# Minibinder edits against a Cytophagales Uma2 family endonuclease

Target, a Uma2 family endonuclease from Cytophagales: METLVTSLSDYELERGKPMPSTVHAFIQGNLVYELKDRYRKEFTILPEINLNLPGGRPTVPDLAVYSRFEVDVRHDIIYRTDAPLITIEILSPRQNLQDLIEKTDQYFAAGVQSCWIVIPGLKAIAVYHQPGTYDFFTEASALKDRNLPIELPVSTVFG

Starting design, a 93-residue minibinder: MAVPIKIKVDKEDLEEAVEKYDDIVFEAEDDMYSIYYKYKDYYIIMEGKEEEDGVFLFKVYSLDKPIDEEEAKKAVEELFEELGIDDVEIEIE

In silico complex, binder last:
């Protein structure tokens, strides 16, 4: 009766987000590529990283942007406790936008500087620069993060 | 933050009407419904569930700015006017 639904719910509860969809995966791949292609010398881009930030619950943002550091493949870290500069969340079909917005409050409280929410249905990105306040970028424009020196054409995220 | 609004509307009428608009995002997954649209100069988000046949409980809010109960209800009323749906009941919870 509840076995299959319970399994999917357990997965979602453990990771704090739903299973990815084709659209979600496509956009995530685009973002990883575009950010690394433009900024790999200044920033380290980590998709699907486990965050255990002080004062909050464990989370897994779709992408995290850190100041550049060298990853030591011989000394792995499963849970990062240092806040990224940017968290990026991509809205997926079984996820409420309100839940992602509430997640940004947790990130900001932990010291994250900008929180991006990608909204595929609108082909747009809301870039929160502080709790409750954001800049809104549509496919026709270039995203400009007011807190960090990052810009990219929004169309490259969705195309 | 979000204004709870109960909407009674024929589901097939709603689904048919929103398909005619490229600038109204309508998503349905299981019993979860989302409607995103531009109202005046800002975006309205309606997220909720069908509680029983044709009865939806939506949380209504704006991406751009906070909206109060009166503005949220007006935004929903104007949505259904644009959709051409007259047989709809809209109530703030």
């Amino acid at each position: 009766m509840e076995t299959l639904v319970t399994s999917l719910s357990d997965y979602e509860l453990e990771r704090g987000k739903p299973m990815p969809s084709t659209v979600h995966a496509f956009i995530q791949g685009n973002l990883v590529y575009e950010l690394k292609d433009r900024y790999r010398k200044e920033f380290t881009i980590l998709p699907e990283i486990n965050l255990n930030l002080p004062g909050g619950r464990p989370t897994v943002p779709d992408l995290a942007v850190y100041s550049r550091f060298e990853v030591d493949v011989r000394h792995d870290i499963i849970y990062r406790t240092d806040a990224p500069l940017i968290t990026i969340e991509i809205l997926s079909p079984r996820q409420n936008l309100q839940d992602l917005i509430e997640k940004t409050d947790q990130y900001f409280a932990a010291g994250v500087q900008s929180c991006w929410i990608v909204i595929p249905g609108l082909k747009a990105i809301a870039v929160y620069h502080q709790p409750g306040t954001y800049d809104f970028f549509t496919e026709a424009s270039a995203l400009k993060d007011r807190n960090l020196p990052i810009e990219l054409p929004v169309s490259t995220v969705f195309g | 933050m979000a204004v709870p609004i109960k909407i009674k509307v024929d589901k097939e009428d709603l689904e048919e009407a929103v398909e005619k608009y490229d600038d109204i995002v309508f998503e349905a997954e299981d019993d979860m419904y989302s409607i995103y649209y531009k109202y005046k100069d800002y975006y309205i988000i309606m997220e909720g569930k069908e509680e029983e046949d044709g009865v939806f409980l939506f949380k209504v809010y704006s991406l751009d700015k906070p909206i109060d109960e009166e503005e949220a209800k007006k935004a929903v009323e104007e949505l259904f006017e644009e959709l051409g749906i007259d047989d709809v009941e809209i109530e703030i919870e």

The site on the target spans loop residues Leu91, Pro93, Arg94, Gln95 and Asn96, helical residues Leu97, Gln98, Gly121 and Leu122, and strand residues Ile119, Tyr134, Phe136 and Thr138.

All structures here are computed, and each edit's effect is inferred from a prediction rather than measured. Every variant is made from the running best and compared with it, beginning with the starting design.

## Asp64Asn

Predicted affinity rises with Asp64Asn. The starting design cannot be placed reliably on the target, whereas this variant docks with Asn64, in a binder loop, against target Phe136. The edit removes a negative charge with little change in shape, and a neutral amide is probably easier to accommodate beside an aromatic ring. This variant becomes the running best.

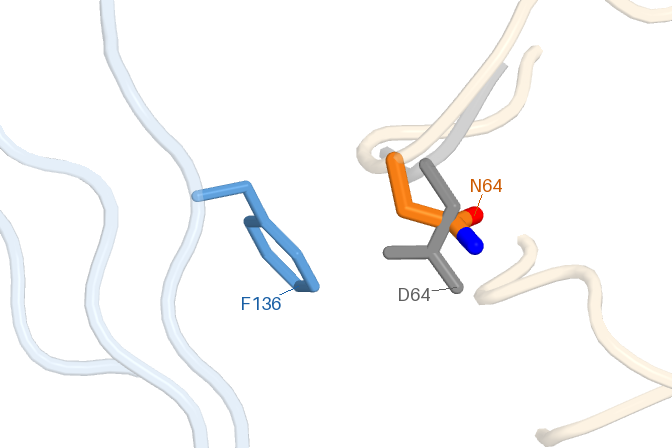
Asp64Asn near target Phe136, with the old binder laid onto the new pose, the old side chain in gray, the new in orange and the target in blue. Dashes in these pictures mark polar contacts in a single prediction; the text counts only contacts that most of the models share.

## Tyr43Met

Tyr43Met makes predicted affinity fall sharply. Tyr43, on the binder's fourth strand, lies against target Leu122, Phe136 and Thr138; with methionine, no dependable binding mode emerges. A flexible chain seems a poor substitute for the broad, rigid phenol, and Tyr43 stays.

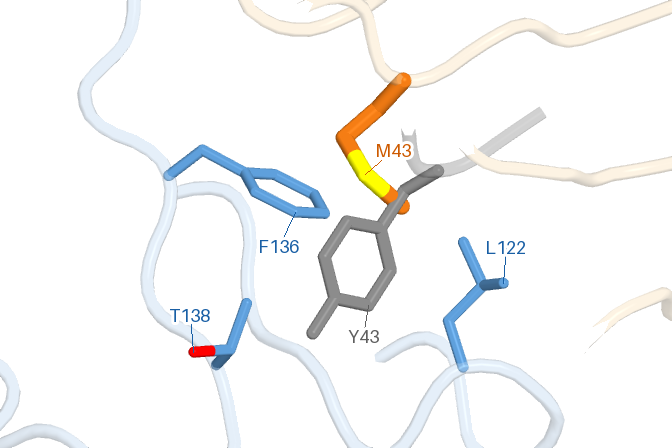
Tyr43Met beside target Leu122, Phe136 and Thr138.

## Val25Thr

With Val25Thr, predicted affinity holds about level. Valine on the binder's second strand rests on target Gly121, which threonine only grazes, while binder Ile45 gains contact with target Leu122. The two side chains are similar in shape, and these small shifts may offset each other. The edit is not carried forward.

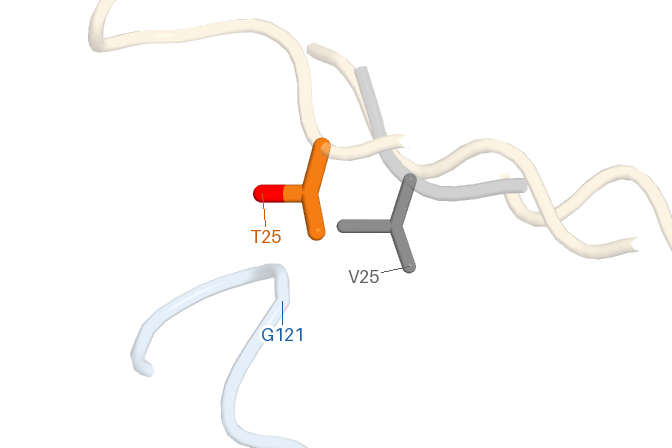
Val25Thr next to target Gly121.

## Asn64Trp

A large fall in predicted affinity follows Asn64Trp. Where asparagine sits against target Phe136, the much bulkier indole may not fit, though the variant's placement is too uncertain to show a specific clash. The running best keeps Asn64.

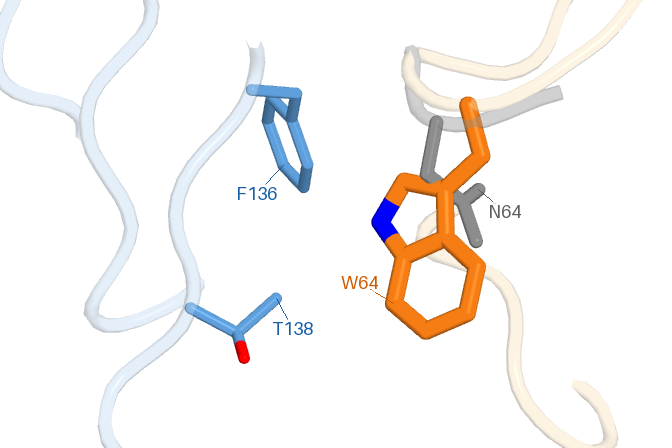
Asn64Trp near target Phe136 and Thr138, with the variant laid onto the earlier design's pose.

## Glu29Phe

Glu29Phe leaves predicted affinity about the same. Either side chain, projecting from the binder's second strand, lies against target Arg94, which suggests that this contact does not need a negative charge. Binder Tyr36 also picks up target Gly121, and binder Glu47 meets target Asn96, without evident benefit. Glu29 is retained.

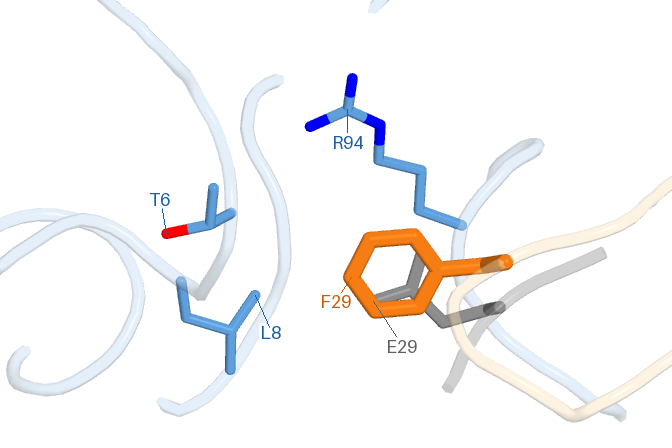
Glu29Phe with target Thr6, Leu8 and Arg94.

## Tyr43Phe

Predicted affinity falls steeply with Tyr43Phe. The ring that meets target Leu122, Phe136 and Thr138 is preserved, yet the binder no longer docks convincingly. Only the hydroxyl is missing, so it appears to matter, although the contacts show no hydrogen bond that would explain why. The edit is dropped.

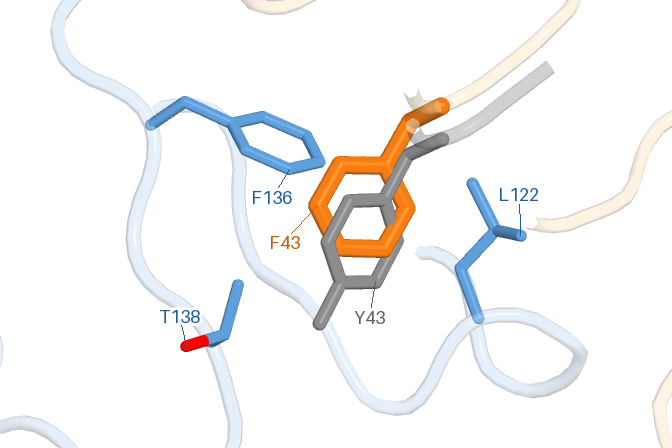
Tyr43Phe alongside target Leu122, Phe136 and Thr138.

## Tyr43Leu

For Tyr43Leu, the fall in predicted affinity is large. Tyrosine's packing against target Leu122, Phe136 and Thr138 gives way to an uncertain placement of the whole binder. Leucine has neither ring nor hydroxyl, and hydrophobicity alone seems insufficient. Tyr43 remains.

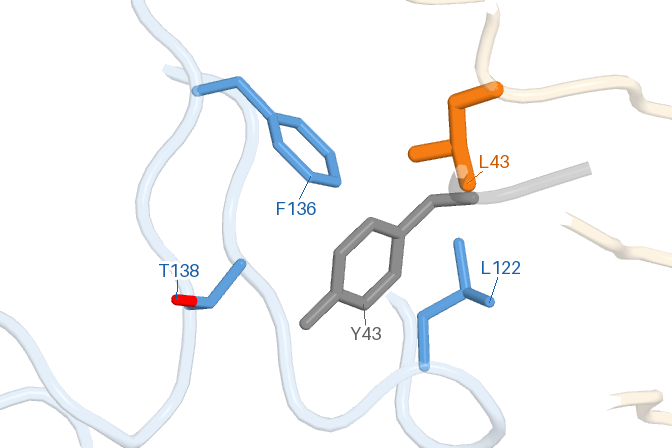
Tyr43Leu with target Leu122, Phe136 and Thr138.

## Asn64Thr

Asn64Thr brings a steep fall in predicted affinity. Without asparagine against target Phe136, the binder has no well-defined position. Threonine is also small and neutral, so lack of charge is not enough; its branched shape may suit this loop poorly, or the amide itself may matter. Asn64 stays.

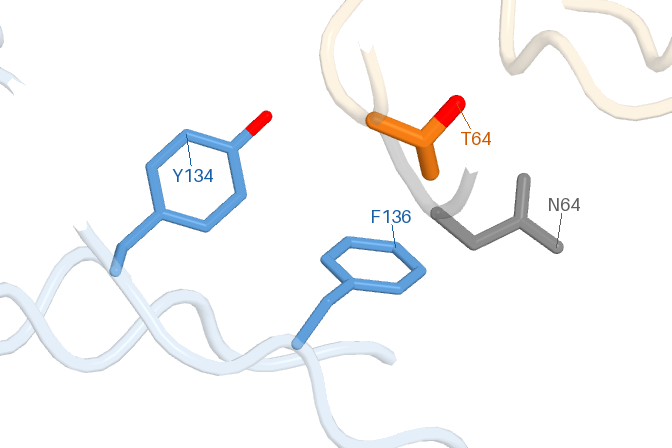
Asn64Thr near target Tyr134 and Phe136.

## Leu63Met

With Leu63Met, predicted affinity rises sharply. Leucine in this binder loop touches target Leu97 and Phe136 and makes a backbone hydrogen bond to target Tyr134. Methionine keeps all of these and also reaches target Ile119 and Leu122, probably because its longer, unbranched chain fits further into the hydrophobic patch.

Elsewhere, binder Asp30 forms a salt bridge with target Arg94, and binder Glu29 and Tyr36 meet target Pro93 and Gly121, respectively. Binder Ile45 loses contact with target Leu97. The variant, carrying Met63 and Asn64, becomes the running best.

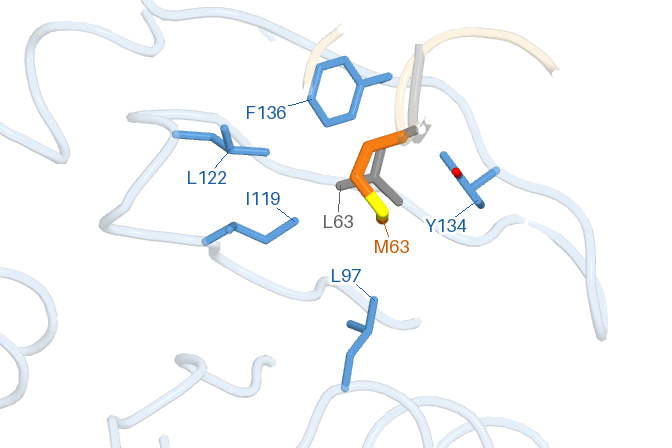
Leu63Met among target Leu97, Ile119, Leu122, Tyr134 and Phe136.

## Tyr43Leu with Met63 in place

When Tyr43Leu is made on the new running best, predicted affinity falls. This time the binder stays docked, with leucine touching target Leu122 and Phe136 but missing Thr138. The extra packing from Met63 may let the interface tolerate a shorter side chain at this position. Tyrosine is still favored and is kept.

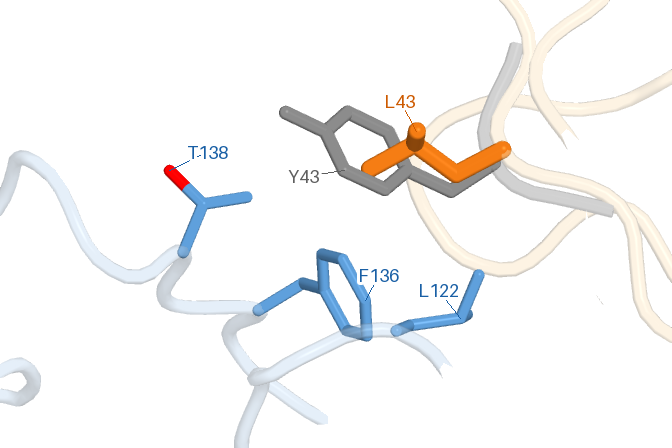
Tyr43Leu shown with target Leu122, Phe136 and Thr138.

## Met63Gln

Met63Gln causes a large fall in predicted affinity. Methionine nestles among target Leu97, Ile119, Leu122 and Phe136, whereas the glutamine variant yields no trustworthy complex. The side chains have similar reach, so the likely cost is burying a polar amide among nonpolar groups. Met63 stays.

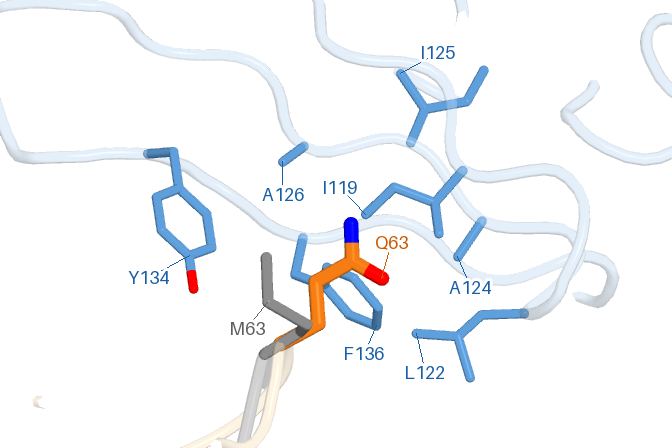
Met63Gln, with the variant laid onto the earlier design's pose, near target residues including Ile119, Leu122, Tyr134 and Phe136.

## Tyr36Ile

Predicted affinity falls a long way with Tyr36Ile. From the binder's third strand, tyrosine spans target Leu91, Ile119, Gly121 and Leu122; isoleucine reaches only Leu122. The salt bridge from binder Asp30 to target Arg94 also goes, and binder Glu29 and Met32 lose target Pro93 and Asn96, respectively.

New contacts from binder Ile45 to target Leu97 and binder Met63 to target Tyr134 do not compensate. The large ring plausibly both covers hydrophobic surface and helps seat the binder against the target loop. Tyr36 is retained.

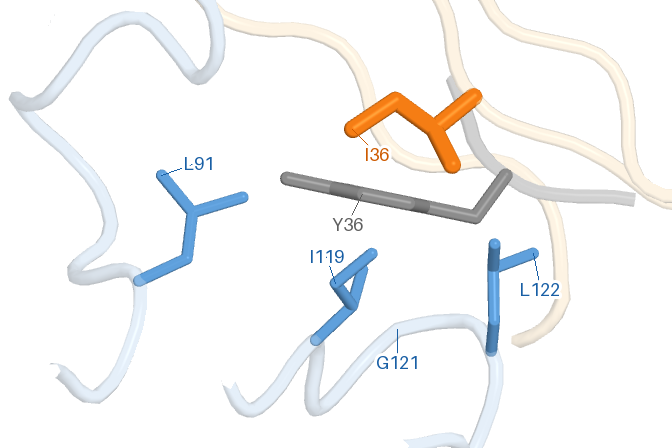
Tyr36Ile facing target Leu91, Ile119, Gly121 and Leu122.

## Glu47Leu

After Glu47Leu, predicted affinity falls. Glutamate on the binder's fourth strand contacts target Asn96 and Leu97 and hydrogen-bonds to the Leu97 backbone. Leucine keeps only the packing against Leu97, and binder Met32 also parts from target Asn96. Depriving the target backbone of a polar partner is a likely cause, and the edit is set aside.

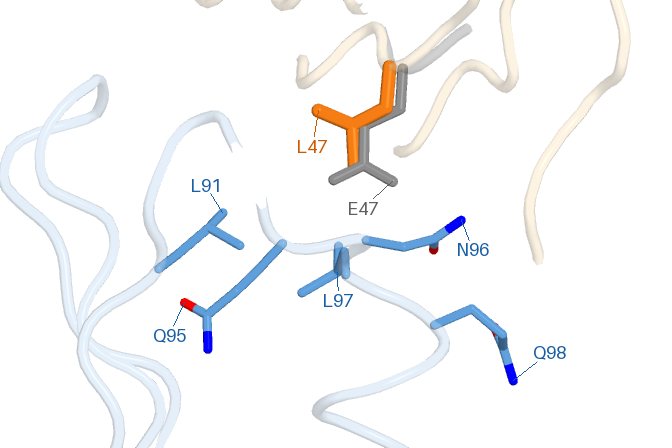
Glu47Leu near target Leu91, Gln95, Asn96, Leu97 and Gln98.

## Ser62Thr

Ser62Thr produces a sharp fall in predicted affinity. Serine on the binder's fifth strand just brushes target Tyr134, and threonine instead skims target Ile101. Binder Glu27, Met32 and Tyr36 lose target Pro93, Asn96 and Gly121, respectively. Meanwhile, binder Val25 and Ile45 gain target Leu122 and Leu97, and binder Tyr61 hydrogen-bonds to the backbone of target Gln98.

The faint local contacts do not explain so large an effect, but the scattered changes suggest that the added methyl shifts how the binder sits. Ser62 stays.

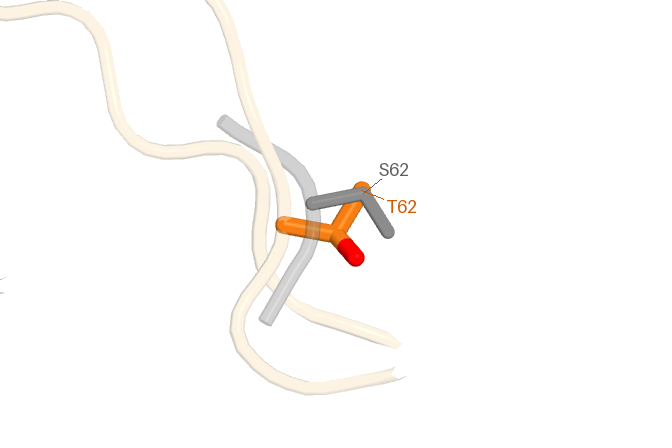
Ser62Thr, with the old binder laid onto the new pose and no target residue close enough to be drawn.

## Tyr43Ile

With Tyr43Ile, predicted affinity falls heavily. Replacing the tyrosine that covers target Leu122, Phe136 and Thr138 leaves the binder without a reliable placement, even with Met63 present. Leucine stays docked in the same background, so isoleucine's branching next to the backbone may be a further handicap. The running best is unchanged.

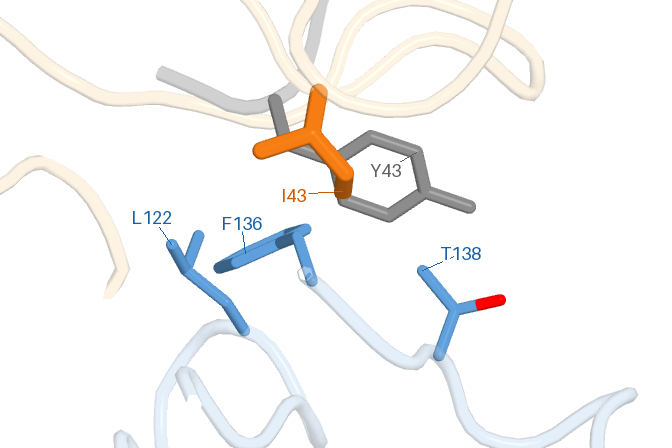
Tyr43Ile beside target Leu122, Phe136 and Thr138.

## Glu47Gln

Predicted affinity rises after Glu47Gln. Glutamate lies against target Asn96 and Leu97 and hydrogen-bonds to the Leu97 backbone; glutamine bonds to the backbones of both target Gln95 and Leu97. An amide can donate as well as accept hydrogen bonds and is less costly to bury than a charge, which probably suits this stretch of backbone. The edit joins the running best.

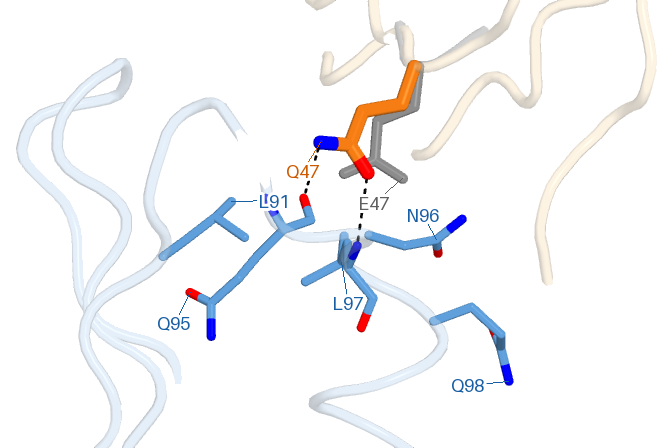
Glu47Gln near target Leu91, Gln95, Asn96, Leu97 and Gln98.

## Glu47Gln, Leu63Met and Asp64Asn together

The best design overall carries these three edits. Its interface is modelled with confidence, and its predicted affinity is far above that of the start.

Final sequence: MAVPIKIKVDKEDLEEAVEKYDDIVFEAEDDMYSIYYKYKDYYIIMQGKEEEDGVFLFKVYSMNKPIDEEEAKKAVEELFEELGIDDVEIEIE

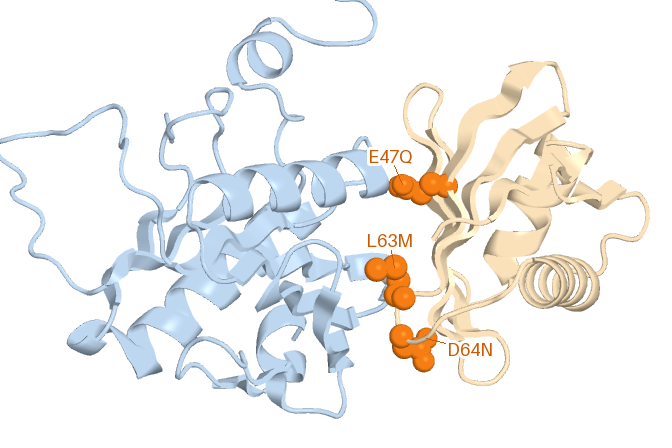
The whole final complex, with the target in pale blue, the binder in pale orange and the side chains that differ from the start as orange spheres.

## What this target wants from a binder

The predictions favor broad coverage of the hydrophobic patch formed by target Leu97, Ile119, Leu122 and Phe136. On the binder, that means a long, flexible, nonpolar methionine at 63 and tyrosines at 36 and 43, with Ile45 and Tyr61 packing alongside.

Around the patch, neutral amides are favored: binder Gln47 for the backbone of target Gln95 and Leu97, and binder Asn64 beside target Phe136. Binder Asp30 pairs with target Arg94, although no variant tests that salt bridge alone. Binder positions 25 and 29 each tolerate the one substitution tried.

The predictions argue against replacing binder Tyr43, even with phenylalanine, or shrinking Tyr36 to isoleucine. They also disfavor a polar side chain at 63, a nonpolar one at 47, and an acidic, bulky or beta-branched one at 64. Serine is preferred over threonine at 62, showing that even a residue with little direct contact can be sensitive to a small edit.